# A nanobody at the edge of a Pseudomonas phage protein

A glutamate sits midway along an exposed strand of this target, a putative phage protein from Pseudomonas, flanked by hydrophobic side chains. A nanobody lies against that strand, and a script mutates it, always working from the best design so far, the incumbent. All structures and binding outcomes here are computed predictions, and none is measured.

Target: MLLSTIKIVDYDKATGQILRVIAWPDPMDAARHYPGCLYLPEHTDTDDVRRYVKDREVVDRPEMPVTLDGQFLLGVPEGAMITIDGVEYTADGSPAIEVEFEYPARYEIVVSKWPYLDARFIHEDFA

Starting nanobody: QVQLQESGGGLVQAGGSLRLSCAASGTTFSKRIIGWYRQAPGKEREFVATILPNGRTFYADSVKGRFTISRDNAKNTVYLQMNSLKPEDTAVYYCAVNRILNPRTGEQRTYWGQGTQVTVSS

In silico complex, binder last:
């Protein structure tokens, strides 16, 4: 019998967020020691930033469907968090949101909502 | 000060049509993102349609092809033409000037009307 190291993926059952990945040398005992996890081949891509668990599989997180057109964020999912230079705002369901850039500066805009990957934009307006 | 007033709601049978209006004072609709939202009993408010200053429109999937948002800049009024109405469209409909995020002050500015009831009987 050939035994090979596996990856044990511990994840949040409600969201699919990967909490930890454990290299385990004995697949015959994995479920006893780490019940309720996924037990995957050692070389499986388990990057916990880009991927998550959906329907008991590790899959890529979807891309955020947001674009920045001038001062307008377009395609914003309901309930998304919008962070502009560290200040947080919650989207209210409109896919289109106006951002007021009061003075010339470089602004970083981050749109986030689980399980989407974060979208990052730079708005620059230099006098 | 921004004030929004919806009108045109009522009772209609399934398959029928209604046209909602939203009149504004204290803001110029042609320069803002204007949206329609609705809230059915026991549910959270949901997005219906929006119109941008450049005239682009967006619709929720559930109303696409049946509802049309439009704007009359001379009257500072936005409309929602609702065709092929279904009982599922029953809700209070709100217009809103979409949220304005101000990163310097941390202010969010979303202005809501008081709502108009739409009831679609089967």

Numbering runs sequentially along each chain, without an antibody scheme. Mutations are always in the binder.

The glutamate is target Glu98, which forms a salt bridge with binder Arg32 in CDR1. The binder's CDR3 pairs backbone to backbone with the same strand, while CDR2 touches target Phe72, Leu74 and Pro95.

## The acidic strand and its hydrophobic flanks

Q: What do lysine in place of both Arg32 and Arg99, and tyrosine in place of Gln108, do to affinity?

A: They lower predicted affinity, and no reliable pose emerges. In the incumbent, Arg32 pairs with target Glu98, Arg99 hydrogen-bonds to the target Thr90 backbone, and Gln108 rests on target Tyr89. Keeping the positive charges is not enough in this combination.

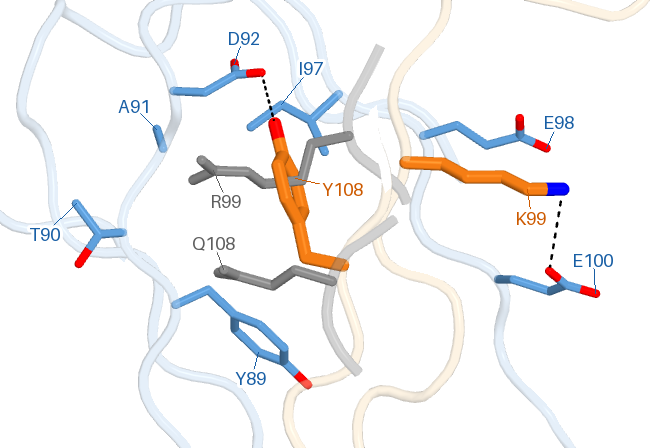
Lysine at 99 and tyrosine at 108 near target Tyr89, Thr90 and Glu98, with old side chains gray, new ones orange and target residues blue. Only one of the repeated predictions is pictured each time, with dashes for its possible hydrogen bonds; the discussion ignores those that don't recur across predictions.

Q: Does the variant with phenylalanine in place of Ile33, isoleucine in place of Leu52 and methionine in place of Leu101 show enhanced affinity?

A: No, predicted affinity is greatly diminished, with the binder's placement uncertain. Ile33 nestles against target Phe72, Ala96 and Ile97, Leu52 against target Leu74, and Leu101 against target Ile82, Tyr89 and Ile97. All three replacements are hydrophobic, so shape probably matters.

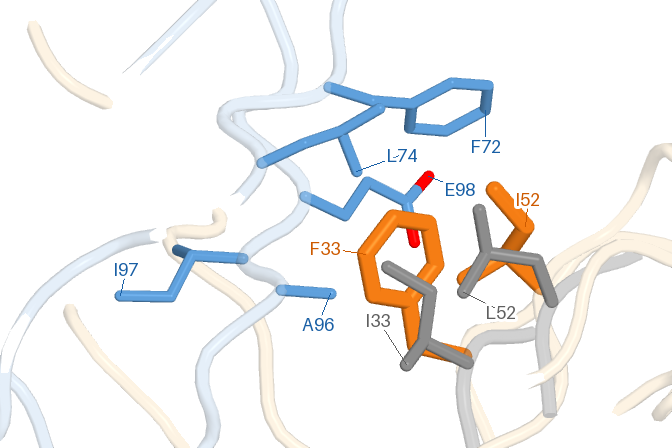
Phenylalanine at 33 and isoleucine at 52 near target Phe72, Leu74 and Ala96.

Q: Is valine in place of Pro103 likely to hurt the interaction?

A: Yes, it is predicted to, and the pose becomes unreliable. Pro103, in CDR3, lies against target Ile84, Val99 and Tyr107. Valine is similar in size, but may not support the same turn.

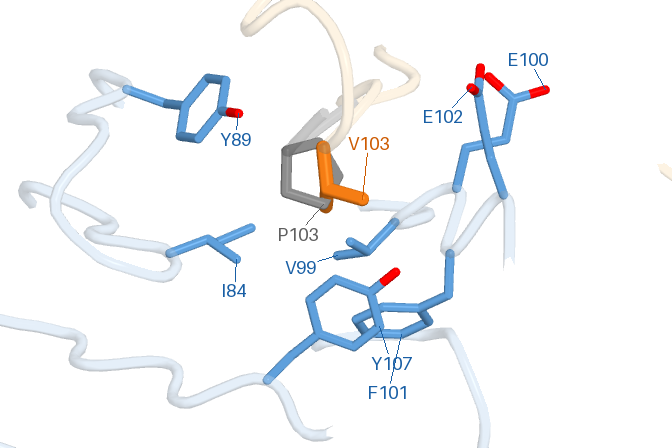
Valine at 103 among target Ile84, Val99 and Tyr107.

Q: For tighter binding, is it worth synthesizing methionine in place of Leu52, phenylalanine in place of Pro103 and lysine in place of Arg109?

A: No, it is predicted to bind worse. Met52 adds target Phe72 to its contacts, but Phe103 leaves the hydrophobic patch for target Glu102, and Lys109 lacks arginine's salt bridge to target Glu100. Hydrogen bonds from binder residues 98, 99 and 102 also vanish, suggesting CDR3 has shifted.

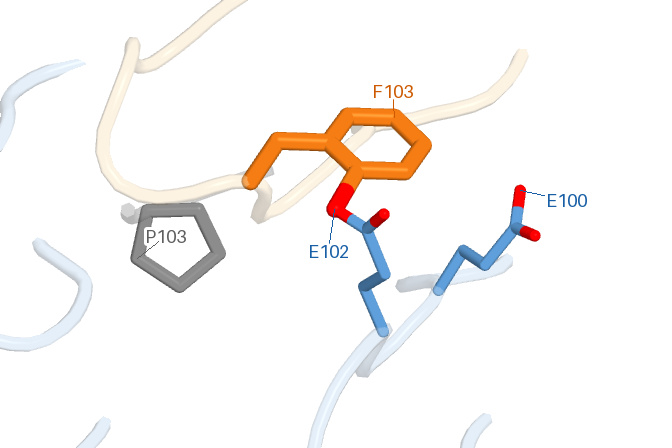
Phenylalanine at 103 near target Glu100 and Glu102, with the old binder laid onto the new pose.

Q: Does affinity rise or fall with leucine in place of Arg32 and phenylalanine in place of both Leu101 and Gly106?

A: It is predicted to fall steeply, leaving no trustworthy pose. Leucine cannot form the salt bridge to target Glu98. The rings may also crowd the space around target Tyr89, where Leu101 packs and Gly106 only brushes past.

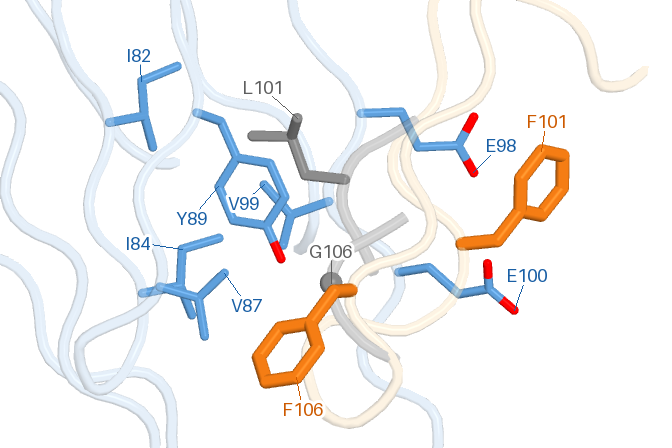
Phenylalanines at 101 and 106 near target Ile82, Val87 and Tyr89, with the variant laid onto the earlier pose.

Q: What do asparagine in place of Arg32, phenylalanine in place of Ile100 and tyrosine in place of Arg104 do to affinity?

A: They sharply lower predicted affinity, and the model cannot place the binder reliably. The original residues meet target Glu98, Glu100 and Glu102, so removing two positive charges from this acidic stretch may contribute.

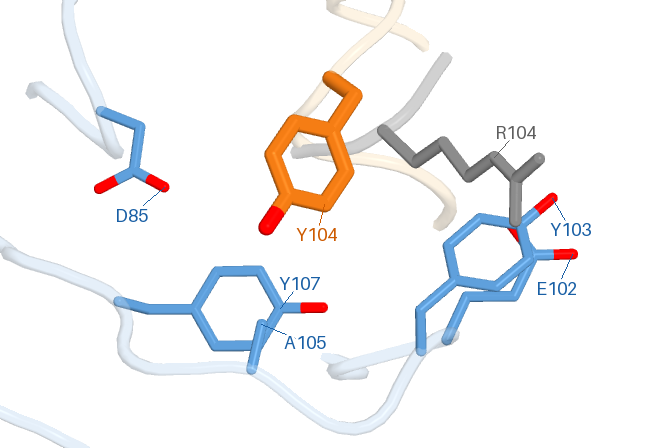
Tyrosine at 104 near target Glu102 and Tyr103.

## Around target Tyr89 and the Asp92 loop

Q: Does the variant with arginine in place of Lys31, leucine in place of Phe58 and serine in place of Asn102 show enhanced affinity?

A: Yes, predicted affinity is enhanced, and this becomes the incumbent. Ser102 keeps the backbone hydrogen bond to target Tyr89 and adds a bond to target Glu100. Leu58 sits on target Pro95 as phenylalanine did, and Arg31 grazes target Glu98, where lysine had no lasting contact. The credit cannot be divided.

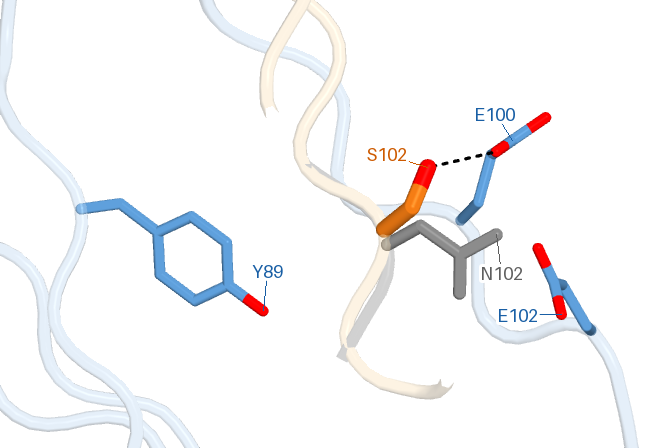
Serine at 102 with target Tyr89, Glu100 and Glu102.

Q: Is glutamate in place of Asn98 likely to hurt the interaction?

A: No, predicted binding stays about the same, so the incumbent stands. The hydrogen bond to the target Ala96 backbone gives way to a glancing touch. New CDR2 contacts may compensate, from Asn54 to target Asp69 and Arg56 to target Leu74.

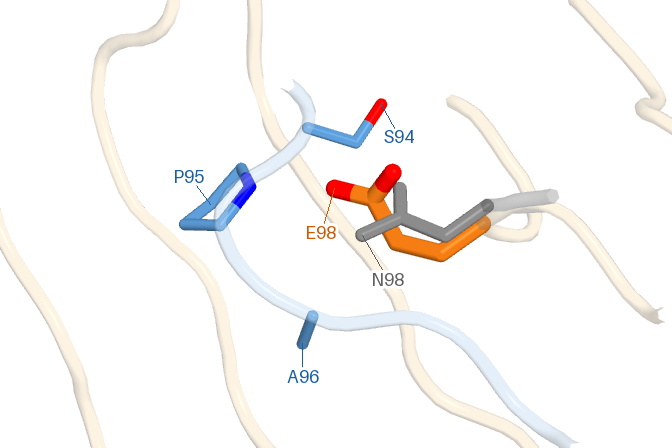
Glutamate at 98 beside target Ser94, Pro95 and Ala96.

Q: Is glutamate in place of Gln108 worth synthesizing?

A: Probably not; predicted binding looks unchanged, and glutamine stays. It packs against target Tyr89 and hydrogen-bonds to target Thr90, whereas glutamate only skims the tyrosine. Those contacts seem dispensable.

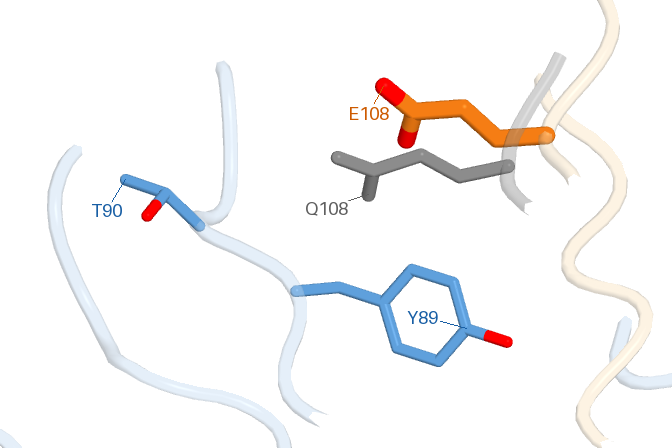
Glutamate at 108 near target Tyr89 and Thr90.

Q: Is glutamine in place of Arg99 likely to gain or lose affinity?

A: It is predicted to gain, and is carried forward. Glutamine gives up a salt bridge to target Asp92 but bonds to that residue's backbone and packs against target Ala91. The bonds to the target Thr90 and Glu98 backbones remain. A shorter, neutral amide apparently suits this loop better than a complementary charge does.

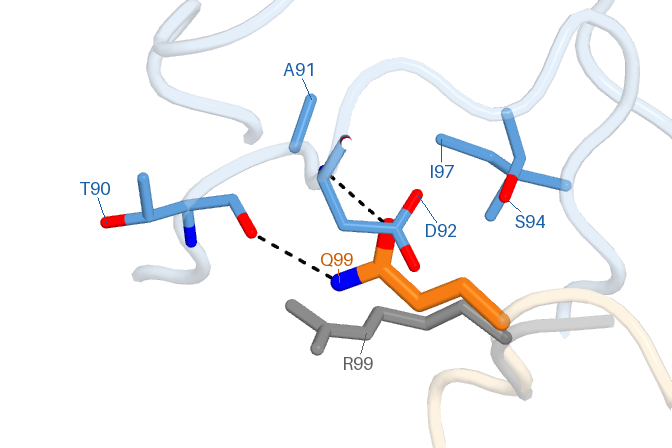
Glutamine at 99 against target Thr90, Ala91 and Asp92.

## The CDR3 tip and the strand beneath it

Q: What do glycine in place of Arg31, glutamine in place of Leu101 and arginine in place of Gly106 do to affinity?

A: They greatly lower predicted affinity, with no dependable pose. Arg31 and Gly106 hardly meet the target, while Leu101 sits among target Ile82, Ile84, Tyr89, Ile97 and Val99. A polar amide in that greasy pocket is a plausible cause.

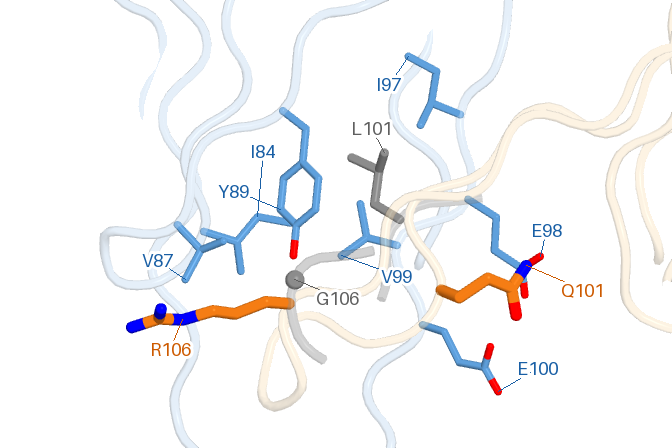
Glutamine at 101 and arginine at 106 near target Ile84, Val87 and Tyr89.

Q: Does the variant with threonine in place of Pro103, alanine in place of Arg104 and aspartate in place of Gln108 show enhanced affinity?

A: Yes, it is enhanced in the model, making this the incumbent. Thr103 still touches target Ile84 and adds hydrogen bonds to the backbones of target Glu100 and Glu102. Unlike proline it has a backbone NH, and unlike valine a hydroxyl, which may explain the gain, though it is not tested alone. Meanwhile Ala104 loses the salt bridge to target Glu102, Ser102 loses its bond to target Glu100, and Asp108 only grazes target Tyr89.

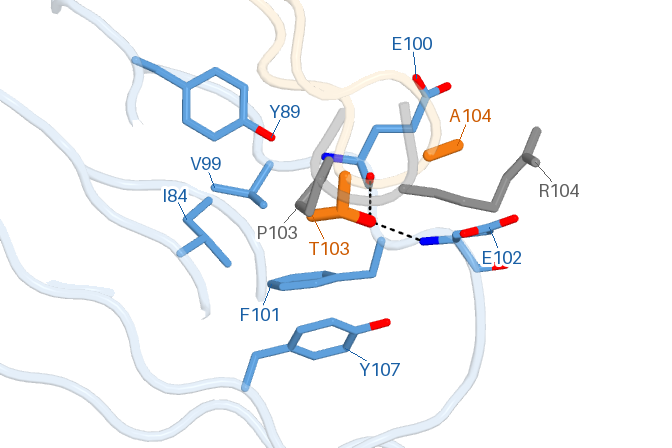
Threonine at 103 and alanine at 104 near target Ile84, Glu100 and Glu102.

Q: Is asparagine in place of Ser102 likely to hurt the interaction?

A: No, predicted binding holds steady, and serine stays. Asparagine keeps the backbone bond to target Tyr89 and adds bonds to target Glu100 and Glu102. Exposed hydrogen bonds compete with water, which may be why they buy nothing.

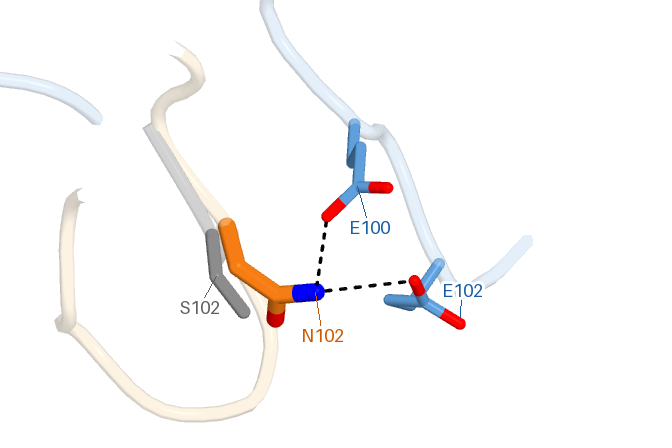
Asparagine at 102 beside target Glu100 and Glu102.

Q: Is proline in place of Ile100 worth synthesizing?

A: No, it is predicted to bind far worse. Proline still touches target Glu98 and Glu100, but binder Arg32 stops packing on target Glu98, and binder Asn98 loses target Ser94 and Ala96. The rigid ring probably distorts the paired stretch of CDR3.

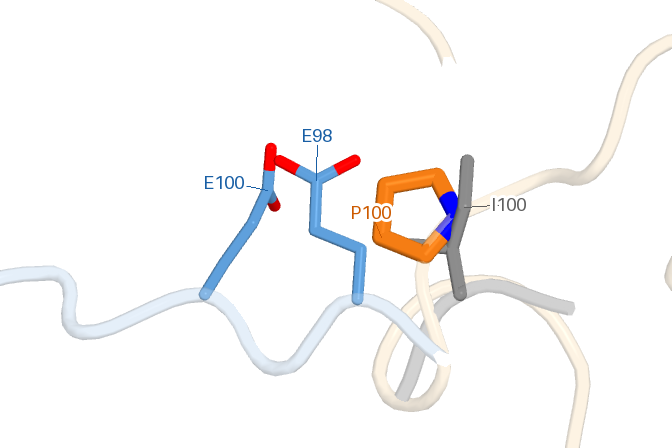
Proline at 100 against target Glu98 and Glu100.

## Target Phe72 and the Ile82 pocket

Q: Does affinity rise or fall with glutamate in place of Leu52, phenylalanine in place of Leu101 and proline in place of Gly106?

A: It is predicted to fall heavily, and no convincing pose forms. A charge replaces the leucine now resting on target Phe72, a ring replaces the leucine beside target Ile82, and proline restricts the loop. Any could be responsible.

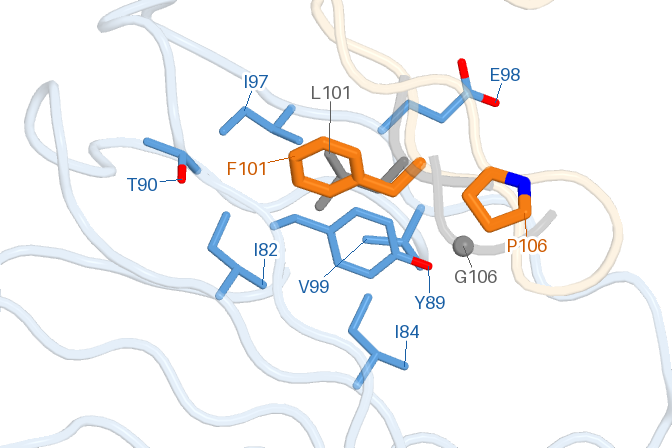
Phenylalanine at 101 and proline at 106 near target Ile82, Ile84 and Tyr89.

Q: What do tyrosine in place of Leu52, serine in place of Pro53 and lysine in place of Arg109 do to affinity?

A: They lower predicted affinity greatly. Both CDR2 residues leave target Phe72: Tyr52 moves to target Ala96, and Ser53 makes no stable contact. Binder Ile33 and Arg56 also lose packing. Lys109 keeps the salt bridge to target Glu100 and binder Arg31 gains one to target Glu98, so the lost packing is the likelier cause.

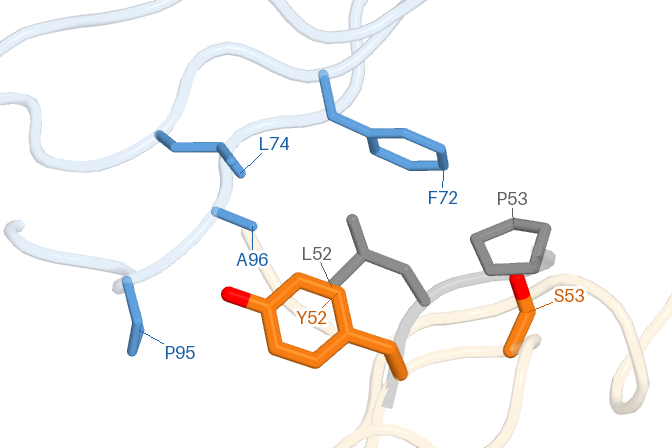
Tyrosine at 52 and serine at 53 near target Phe72, Leu74 and Ala96.

Q: Does the variant with glycine in place of Leu101, isoleucine in place of Thr103 and lysine in place of Arg109 show enhanced affinity?

A: No, predicted affinity is much diminished and the pose is unresolved. Glycine leaves nothing to fill the pocket at target Ile82, and isoleucine lacks threonine's hydroxyl, though neither effect is isolated.

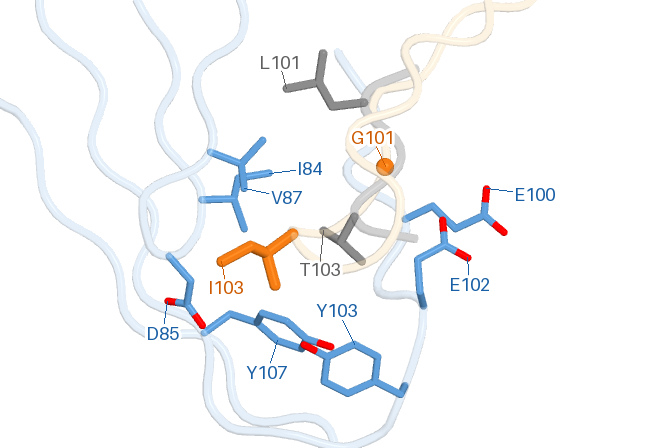
Isoleucine at 103 and glycine at 101 near target Ile84, Glu100 and Glu102.

## What this target wants

The best design carries Arg31, Leu58, Gln99, Ser102, Thr103, Ala104 and Asp108. It is predicted to bind far better than the start, with a confidently modelled interface.

Best nanobody: QVQLQESGGGLVQAGGSLRLSCAASGTTFSRRIIGWYRQAPGKEREFVATILPNGRTLYADSVKGRFTISRDNAKNTVYLQMNSLKPEDTAVYYCAVNQILSTATGEDRTYWGQGTQVTVSS

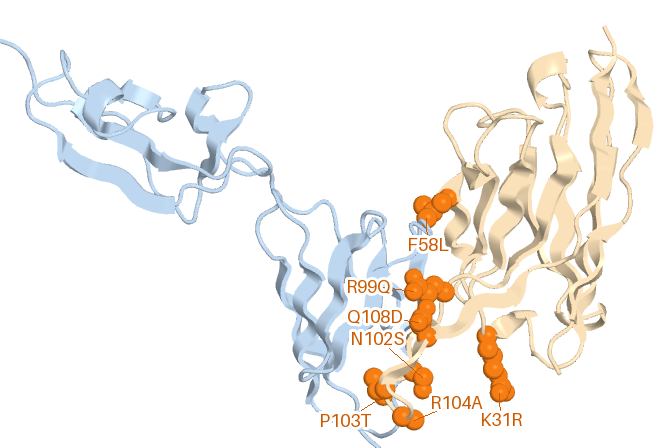
The whole complex, with the target pale blue, the binder pale orange and side chains that differ from the start as orange spheres.

The predictions favor a CDR3 that pairs with the target backbone from Glu98 to Glu100. On the binder, that means glutamine at 99 to bond with the neighboring loop, leucine at 101 to fill the hydrophobic pocket, and probably threonine at 103. They also favor keeping Ile33, Leu52 and Pro53 against target Phe72, and Arg32 and Arg109 beside the glutamates. The evidence for those five, and for Leu101, comes from combined mutations only.

Binder positions 98, 102 and 108 tolerate the polar swaps tried singly, and extra hydrogen bonds or salt bridges do not guarantee better predicted binding. The predictions argue against proline at 100, valine at 103 and, less directly, larger hydrophobic residues at 103 or disturbing the packing at 52, 53 and 101.